# Mutating a nanobody against a DUF4180 domain-containing protein

The target is a DUF4180 domain-containing protein from Pseudomonadota.

Target sequence: MSTETINGHILFFVASEGPALSSEQDALDLLGETYGTEAEMIVVPAGRFAPEFFDLSTRLAGHFFQKLQNYQMRLAIVGDIAGHVSRSTALRDFVGETNRVGHHIFAADRAALEAGLGRKA

Starting nanobody, numbered sequentially along its chain: QVQLVESGGGMVQPGGSLRLSCAASGFTFGYYNMSWVRRAPGKGPEWVSSILAITDYPVYADSVKGRFTISRDNAKNTLYLQMNSLKPEDTALYYCAKHRGFFPTSADDWGQGTQVTVSS

Predicted starting complex, target first:
């Protein structure tokens, strides 16, 4: 795991390899790992999540997002989730609304993440 | 009036164990996050562990995972830190803190600390 500053935002990058993430407890554990980094956003590769995370009926994504937001931590999910989105109108709408609000970010790749961040004021 | 009083510190050899306590009063204990934070000589504060409000979910700094266990007894208004496999780098003044954010800040409530010294 590492930190980087992009457009004035301090980001905490989660490794692409590791145990599958799904629960709100996993979100709390990630928060603990940011200690001392001053990170404002945790960046997670889409492949780190268990597949059921993207099934909104499980409520896993919603609870995960809410735990991070309760502690003023932003989340970016970076990677290809087109397979999940093609099978679920609810997920497509959730992704679109997430990116419209702009607190949390779904991005296909690093360049899209950078574009979605904008400059820090 | 919020009061936090730490105890259980002392001198111990490397590999030894200690159990710290923090007696709390003046607030509804289980409704707040509680943390242990330590300050080694010549260093700034270092977060050690938290136990989260309501759920009692514990979180640990990497440097203490597997060696330290945070817990609390809501009936006795007491926070604990069981410290095993102690190392010289664990030598510090250990504070407990009451807070709502994920990590405690200087604006939160703190105890006066209990000294832990690990040396051969």

Every structure and outcome here is a computed prediction, and none comes from measurement.

## Round 1: F103H

Rank F103H against its parent, the starting nanobody: which binds the target more strongly?

Result: The parent, by a wide predicted margin. Binder F103, in the CDR3 loop, rests against target G32 and Y35, whereas the histidine variant cannot be placed reliably. Glycine leaves a flat patch on a helix, which probably suits a nonpolar ring better than the smaller, more polar histidine.

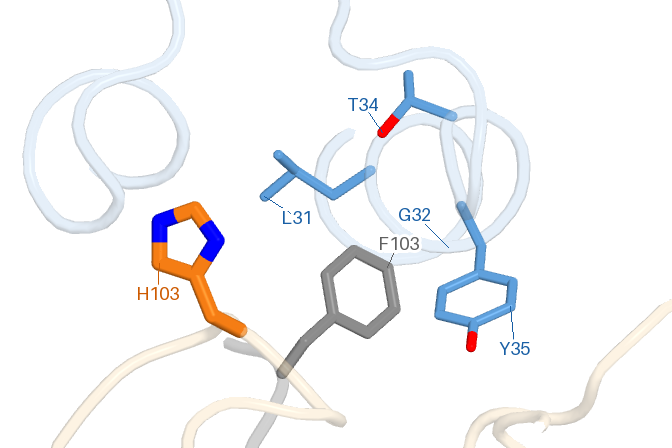
F103H overlaid on the parent's pose near target G32 and Y35, with the old side chain gray, the new one orange and target residues blue. Here and below, any dashes link polar atoms that lie close in one sampled model; the description keeps to bonds found in a majority of the models.

## Round 2: L52G and R100Y

Is there any binding benefit from L52G with R100Y?

Result: None. The pair is a major predicted liability. In the parent, CDR2 residue L52 meets target L28, and CDR3 residue R100 grazes target Y71. The variant has no dependable binding position. Glycine would remove a hydrophobic contact between leucines, although either mutation could be responsible.

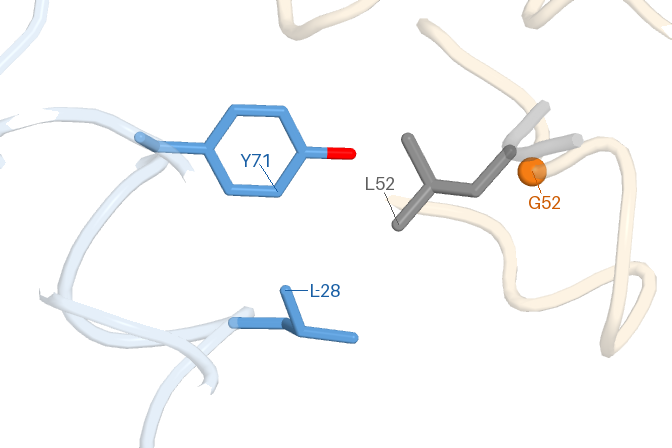
L52G overlaid on the parent's pose, with target L28 and Y71.

## Round 3: F103R

Does F103R improve binding, or is it a liability?

Result: It is predicted to be a severe liability. Arginine replaces the ring beside target G32 and Y35 with a flexible, charged chain, and no convincing complex forms. This uncharged patch likely offers little compensation for burying a charge.

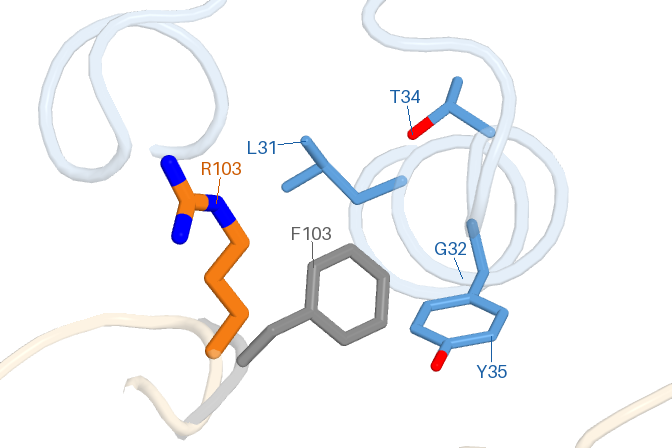
F103R overlaid on the parent's pose, near target G32 and Y35.

## Round 4: Y57F

If the Y57F variant were built, would it beat the parent at binding the target?

Result: Probably not; it is expected to fall far short. Binder Y57, in CDR2, lies along target Q25, L28 and D29 and hydrogen bonds to D29. Phenylalanine keeps the ring but lacks the hydroxyl, and the binder's placement becomes uncertain. The lost bond may matter in this parent, though that does not make it a general requirement.

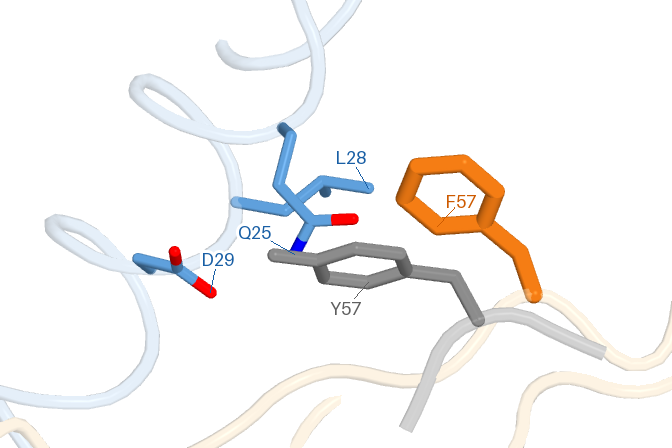
Y57F beside target Q25, L28 and D29.

## Round 5: L52F and R100F

Do L52F and R100F leave the nanobody binding better or worse than the parent?

Result: Much worse, by prediction. Rings replace both the leucine against target L28 and the arginine skimming target Y71, leaving no trustworthy arrangement. Crowding near L28 is plausible, but so is a cost from losing R100, which also changes in round 2.

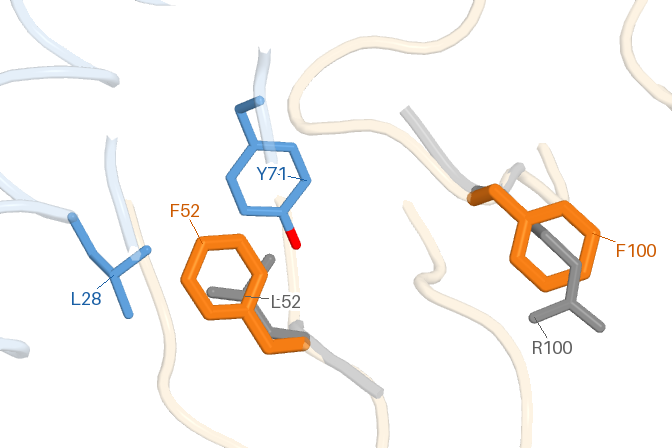
L52F and R100F overlaid on the parent's pose, with target L28 and Y71.

## Round 6: G30S, D56G and Y57F

Can G30S, D56G and Y57F be regarded as beneficial for engaging the target?

Result: No, they are modelled as highly detrimental. Binder G30 and D56 have no consistent target contact in the parent, while Y57F again removes the hydroxyl that bonds to target D29. The variant fails to dock convincingly, so the added mutations do not rescue Y57F.

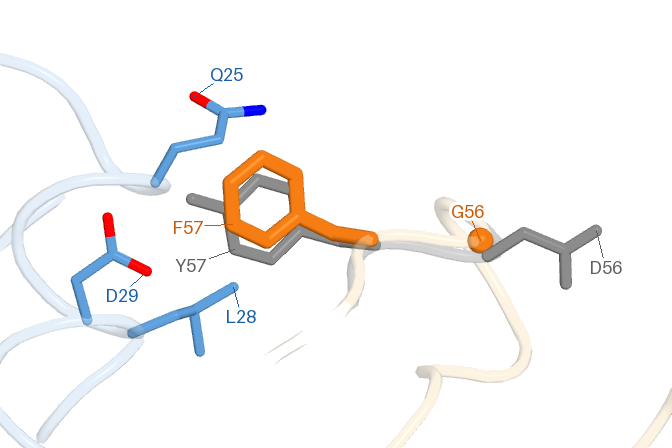
Y57F and D56G overlaid on the parent's pose, near target Q25, L28 and D29.

## Round 7: I54D

Rank I54D against the parent: which binds more strongly?

Result: The variant is predicted to be far stronger, and it becomes the parent. Binder I54, in CDR2, has no regular partner on the target, but D54 forms a salt bridge with target K67. Pairing a negative side chain with this positive lysine is the likely source of the gain.

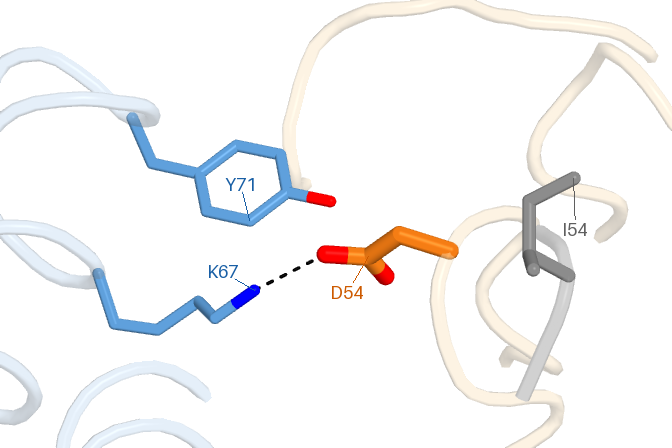
I54D with target K67 and Y71.

## Round 8: Y57F and F102M

Is there any binding benefit from Y57F with F102M?

Result: None; predicted binding drops sharply. Binder F102, in CDR3, sits against target L31, G32 and Y71. Methionine is hydrophobic too, but lacks a flat, rigid face, and the variant has no clear placement. Since Y57F, at the contact with target D29, is damaging alone in round 4, methionine's share is unknown.

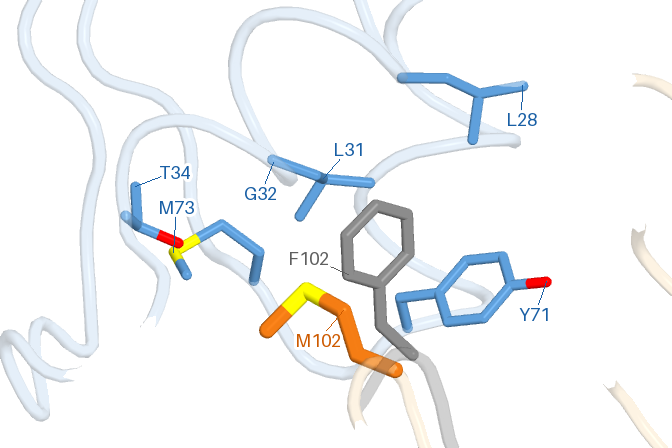
F102M among target L28, L31, G32 and Y71.

## Round 9: F102A

Does F102A improve binding, or is it a liability?

Result: It is a large computed liability. Alanine leaves only a methyl group where the ring covered target L31, G32 and Y71, and no reliable complex emerges. This single mutation suggests that the patch depends on substantial nonpolar bulk from the binder.

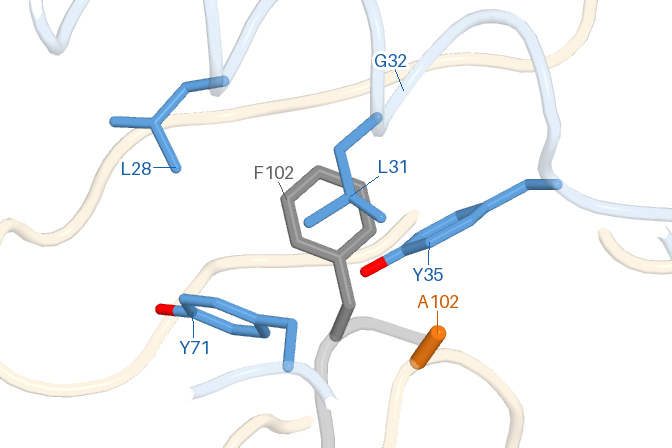
F102A near target L31, G32 and Y71.

## Round 10: Y57F, V59R and F103I

If a variant with Y57F, V59R and F103I were built, would it outbind the parent?

Result: Probably not; it is predicted to trail badly. In the parent, Y57 bonds to target D29, V59 touches target L28, and F103 covers target G32, T34 and Y35. The variant finds no settled position. The missing hydroxyl, a charge beside leucine and the lost ring could each contribute.

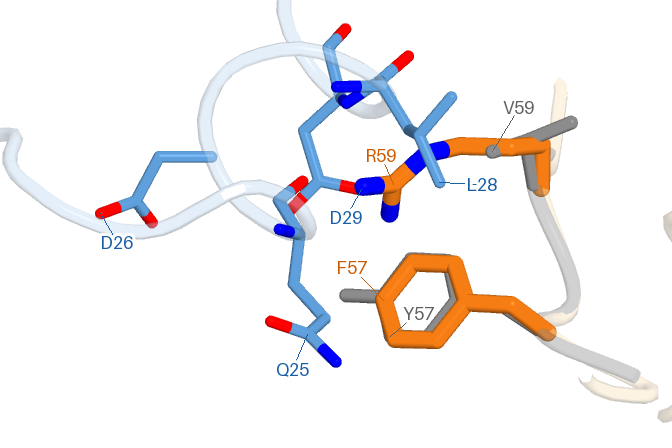
V59R and Y57F overlaid on the parent's pose, near target Q25, L28 and D29.

## Round 11: N33F and Y57S

Do N33F and Y57S leave binding better or worse than the parent's?

Result: Far worse, as modelled. Binder N33, in CDR1, hydrogen bonds to target Y71, which a phenylalanine side chain cannot do. Serine at 57 is probably too small to cover target Q25 and L28. The variant's placement is doubtful, and the two effects cannot be separated.

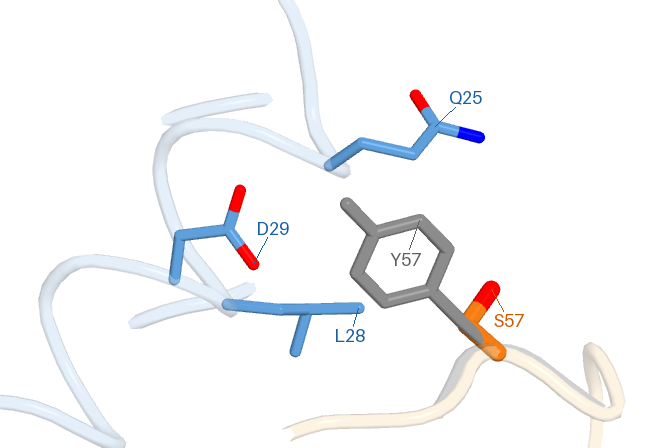
Y57S overlaid on the parent's pose, beside target Q25, L28 and D29.

## Round 12: Y31D and Y57L

Can Y31D with Y57L be regarded as beneficial for engaging the target?

Result: Yes, the pair is predicted to help, and both mutations pass into the new parent. Binder position 31, in CDR1, makes no lasting contact before or after. L57 keeps the packing against target Q25 and L28 but gives up the bond to D29. Elsewhere, the backbone of binder P58 gains a hydrogen bond to target Q25, while binder D62 comes near the like-charged target E33.

Leucine may let the loop settle differently, with the new bond outweighing that repulsion, but neither mutation is tested alone. The D29 bond is evidently dispensable here, so its loss does not fully explain Y57F.

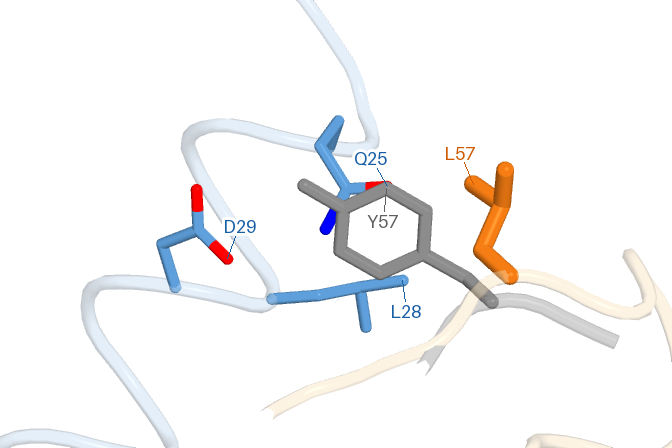
Y57L beside target Q25, L28 and D29.

## Round 13: L57Y, V59L and F103P

Rank the L57Y, V59L and F103P variant against the parent: which binds more strongly?

Result: The parent is computed to be much stronger. Its L57 and V59 both lean on target L28, and its F103 meets target G32, T34 and Y35. The variant yields no credible complex. Proline removes the aromatic face and may distort CDR3, though the larger side chains at 57 and 59 could also matter.

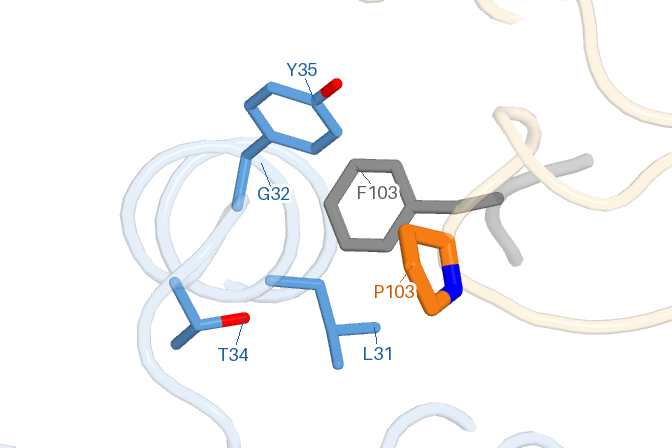
F103P overlaid on the parent's pose, near target G32, T34 and Y35.

## Round 14: T55N and F102Y

Is there any binding benefit from T55N with F102Y?

Result: None; they carry a heavy predicted cost. Binder T55 brushes target E24, L28 and K67, whereas N55 holds no consistent contact. Y102 still meets target L31, G32 and Y71 but loses the parent's contact with L28. A hydroxyl may be unwelcome on this largely nonpolar patch, yet these modest changes hardly explain so large a drop.

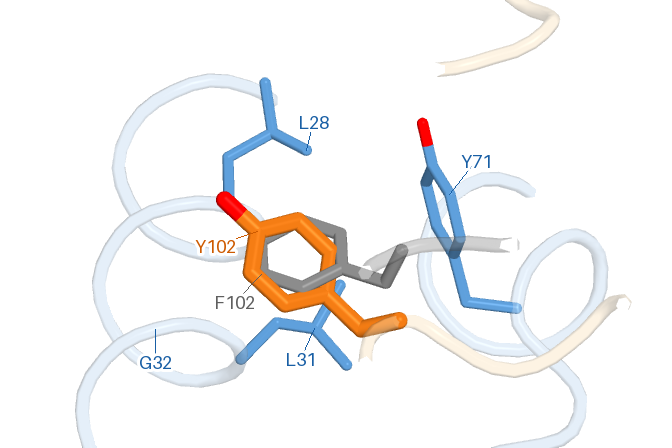
F102Y among target L28, L31, G32 and Y71.

## Round 15: N33D, R100Y and F103N

Do N33D, R100Y and F103N improve binding, or are they a liability?

Result: They are a serious predicted liability. Two mutations alter the surroundings of target Y71, making its hydrogen-bond partner acidic and removing a nearby positive charge. The third puts a small polar side chain where F103 covered target G32, T34 and Y35. The variant cannot be positioned with confidence, and no one mutation can be blamed.

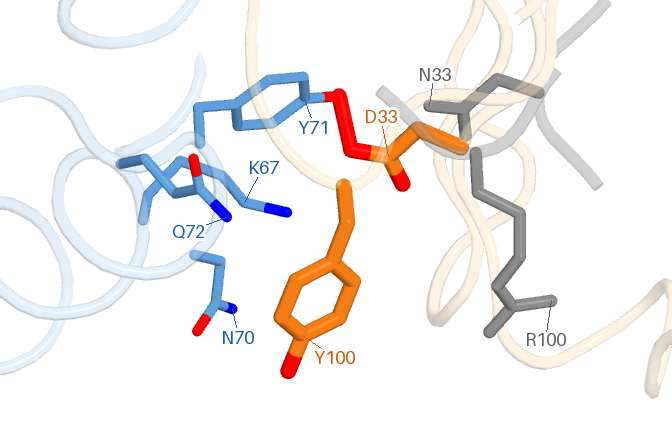
N33D and R100Y near target K67, N70, Y71 and Q72.

## Round 16: G101F

If the G101F variant were built, would it beat the parent at binding?

Result: Probably not; it is expected to be far weaker. Binder G101 makes only glancing contact with target Y71, and adding a ring leaves the binding position unresolved. CDR3 may need glycine's small size or backbone freedom to present the neighbouring F102 and F103.

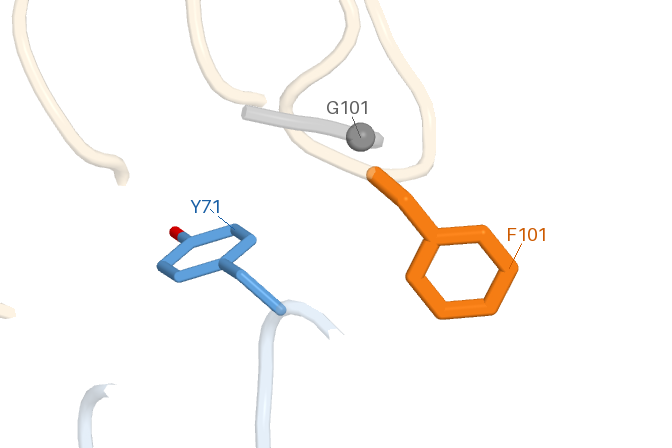
G101F overlaid on the parent's pose, beside target Y71.

## Round 17: F103V

Does F103V leave binding better or worse than the parent's?

Result: Much worse, in the prediction. Valine is nonpolar, but probably too short to span target G32, T34 and Y35 as the ring does, and no dependable fit appears. Hydrophobicity alone seems insufficient here.

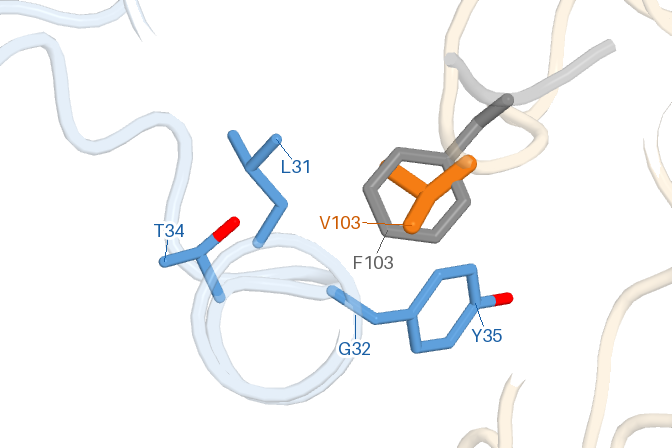
F103V near target G32, T34 and Y35.

## Round 18: T55K, D56G and L57Y

Can T55K, D56G and L57Y be regarded as beneficial for engaging the target?

Result: Yes, they improve predicted binding, and all three are kept. Where binder T55 made only light contacts, K55 forms a salt bridge with target E24. Y57 retains leucine's packing against target Q25 and L28 and adds both packing and a hydrogen bond to E24. Position 56 has no regular target contact either way, though glycine might ease the loop's turn. Engaging E24 plausibly explains the gain, but the credit belongs to the set.

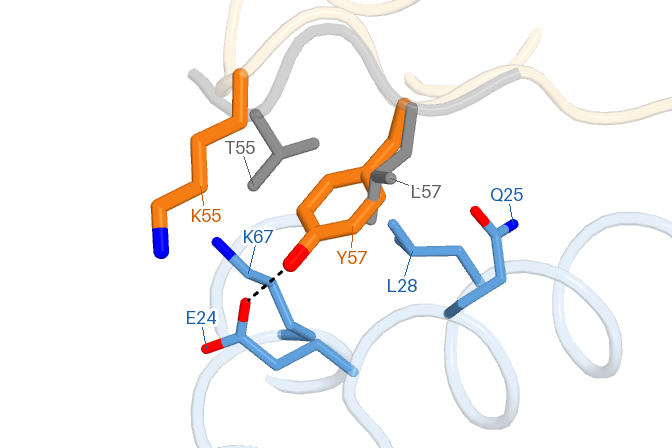
L57Y and T55K with target E24, Q25, L28 and K67.

## What does this target want from a binder?

The best design in the series comes from round 18 and is predicted to bind far better than the start. It carries Y31D, I54D, T55K and D56G, with position 57 back at tyrosine.

Final sequence: QVQLVESGGGMVQPGGSLRLSCAASGFTFGDYNMSWVRRAPGKGPEWVSSILADKGYPVYADSVKGRFTISRDNAKNTLYLQMNSLKPEDTALYYCAKHRGFFPTSADDWGQGTQVTVSS

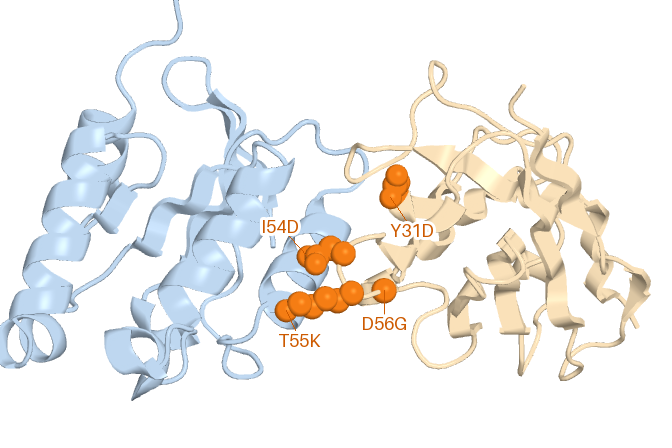
The whole final complex, with the target pale blue, the binder pale orange and side chains that differ from the start as orange spheres.

The predictions favor nonpolar cover for the target helix around L28, L31 and G32, extending to Y35 and Y71. Binder F102 and F103 supply it with phenylalanine rings, and every variant replacing either fares much worse. Binder L52 and V59 add aliphatic contacts to target L28, and N33 hydrogen bonds to target Y71, although these three are only mutated in combinations. Framework P45 and W47, never varied, make backbone hydrogen bonds to target Y35, and W47 also rests against it and G32.

Around that core, the predictions favor complementary charges in CDR2: an aspartate at 54 for target K67, the only gain traced to one mutation, and a lysine at 55 for target E24, supported as part of a set. Position 57 can cover target Q25 and L28 with tyrosine or leucine, depending on the accompanying mutations, while every variant with phenylalanine or serine there does poorly.

They argue against shrinking the rings at 102 and 103, making those positions polar or charged, and putting a bulky side chain in place of G101.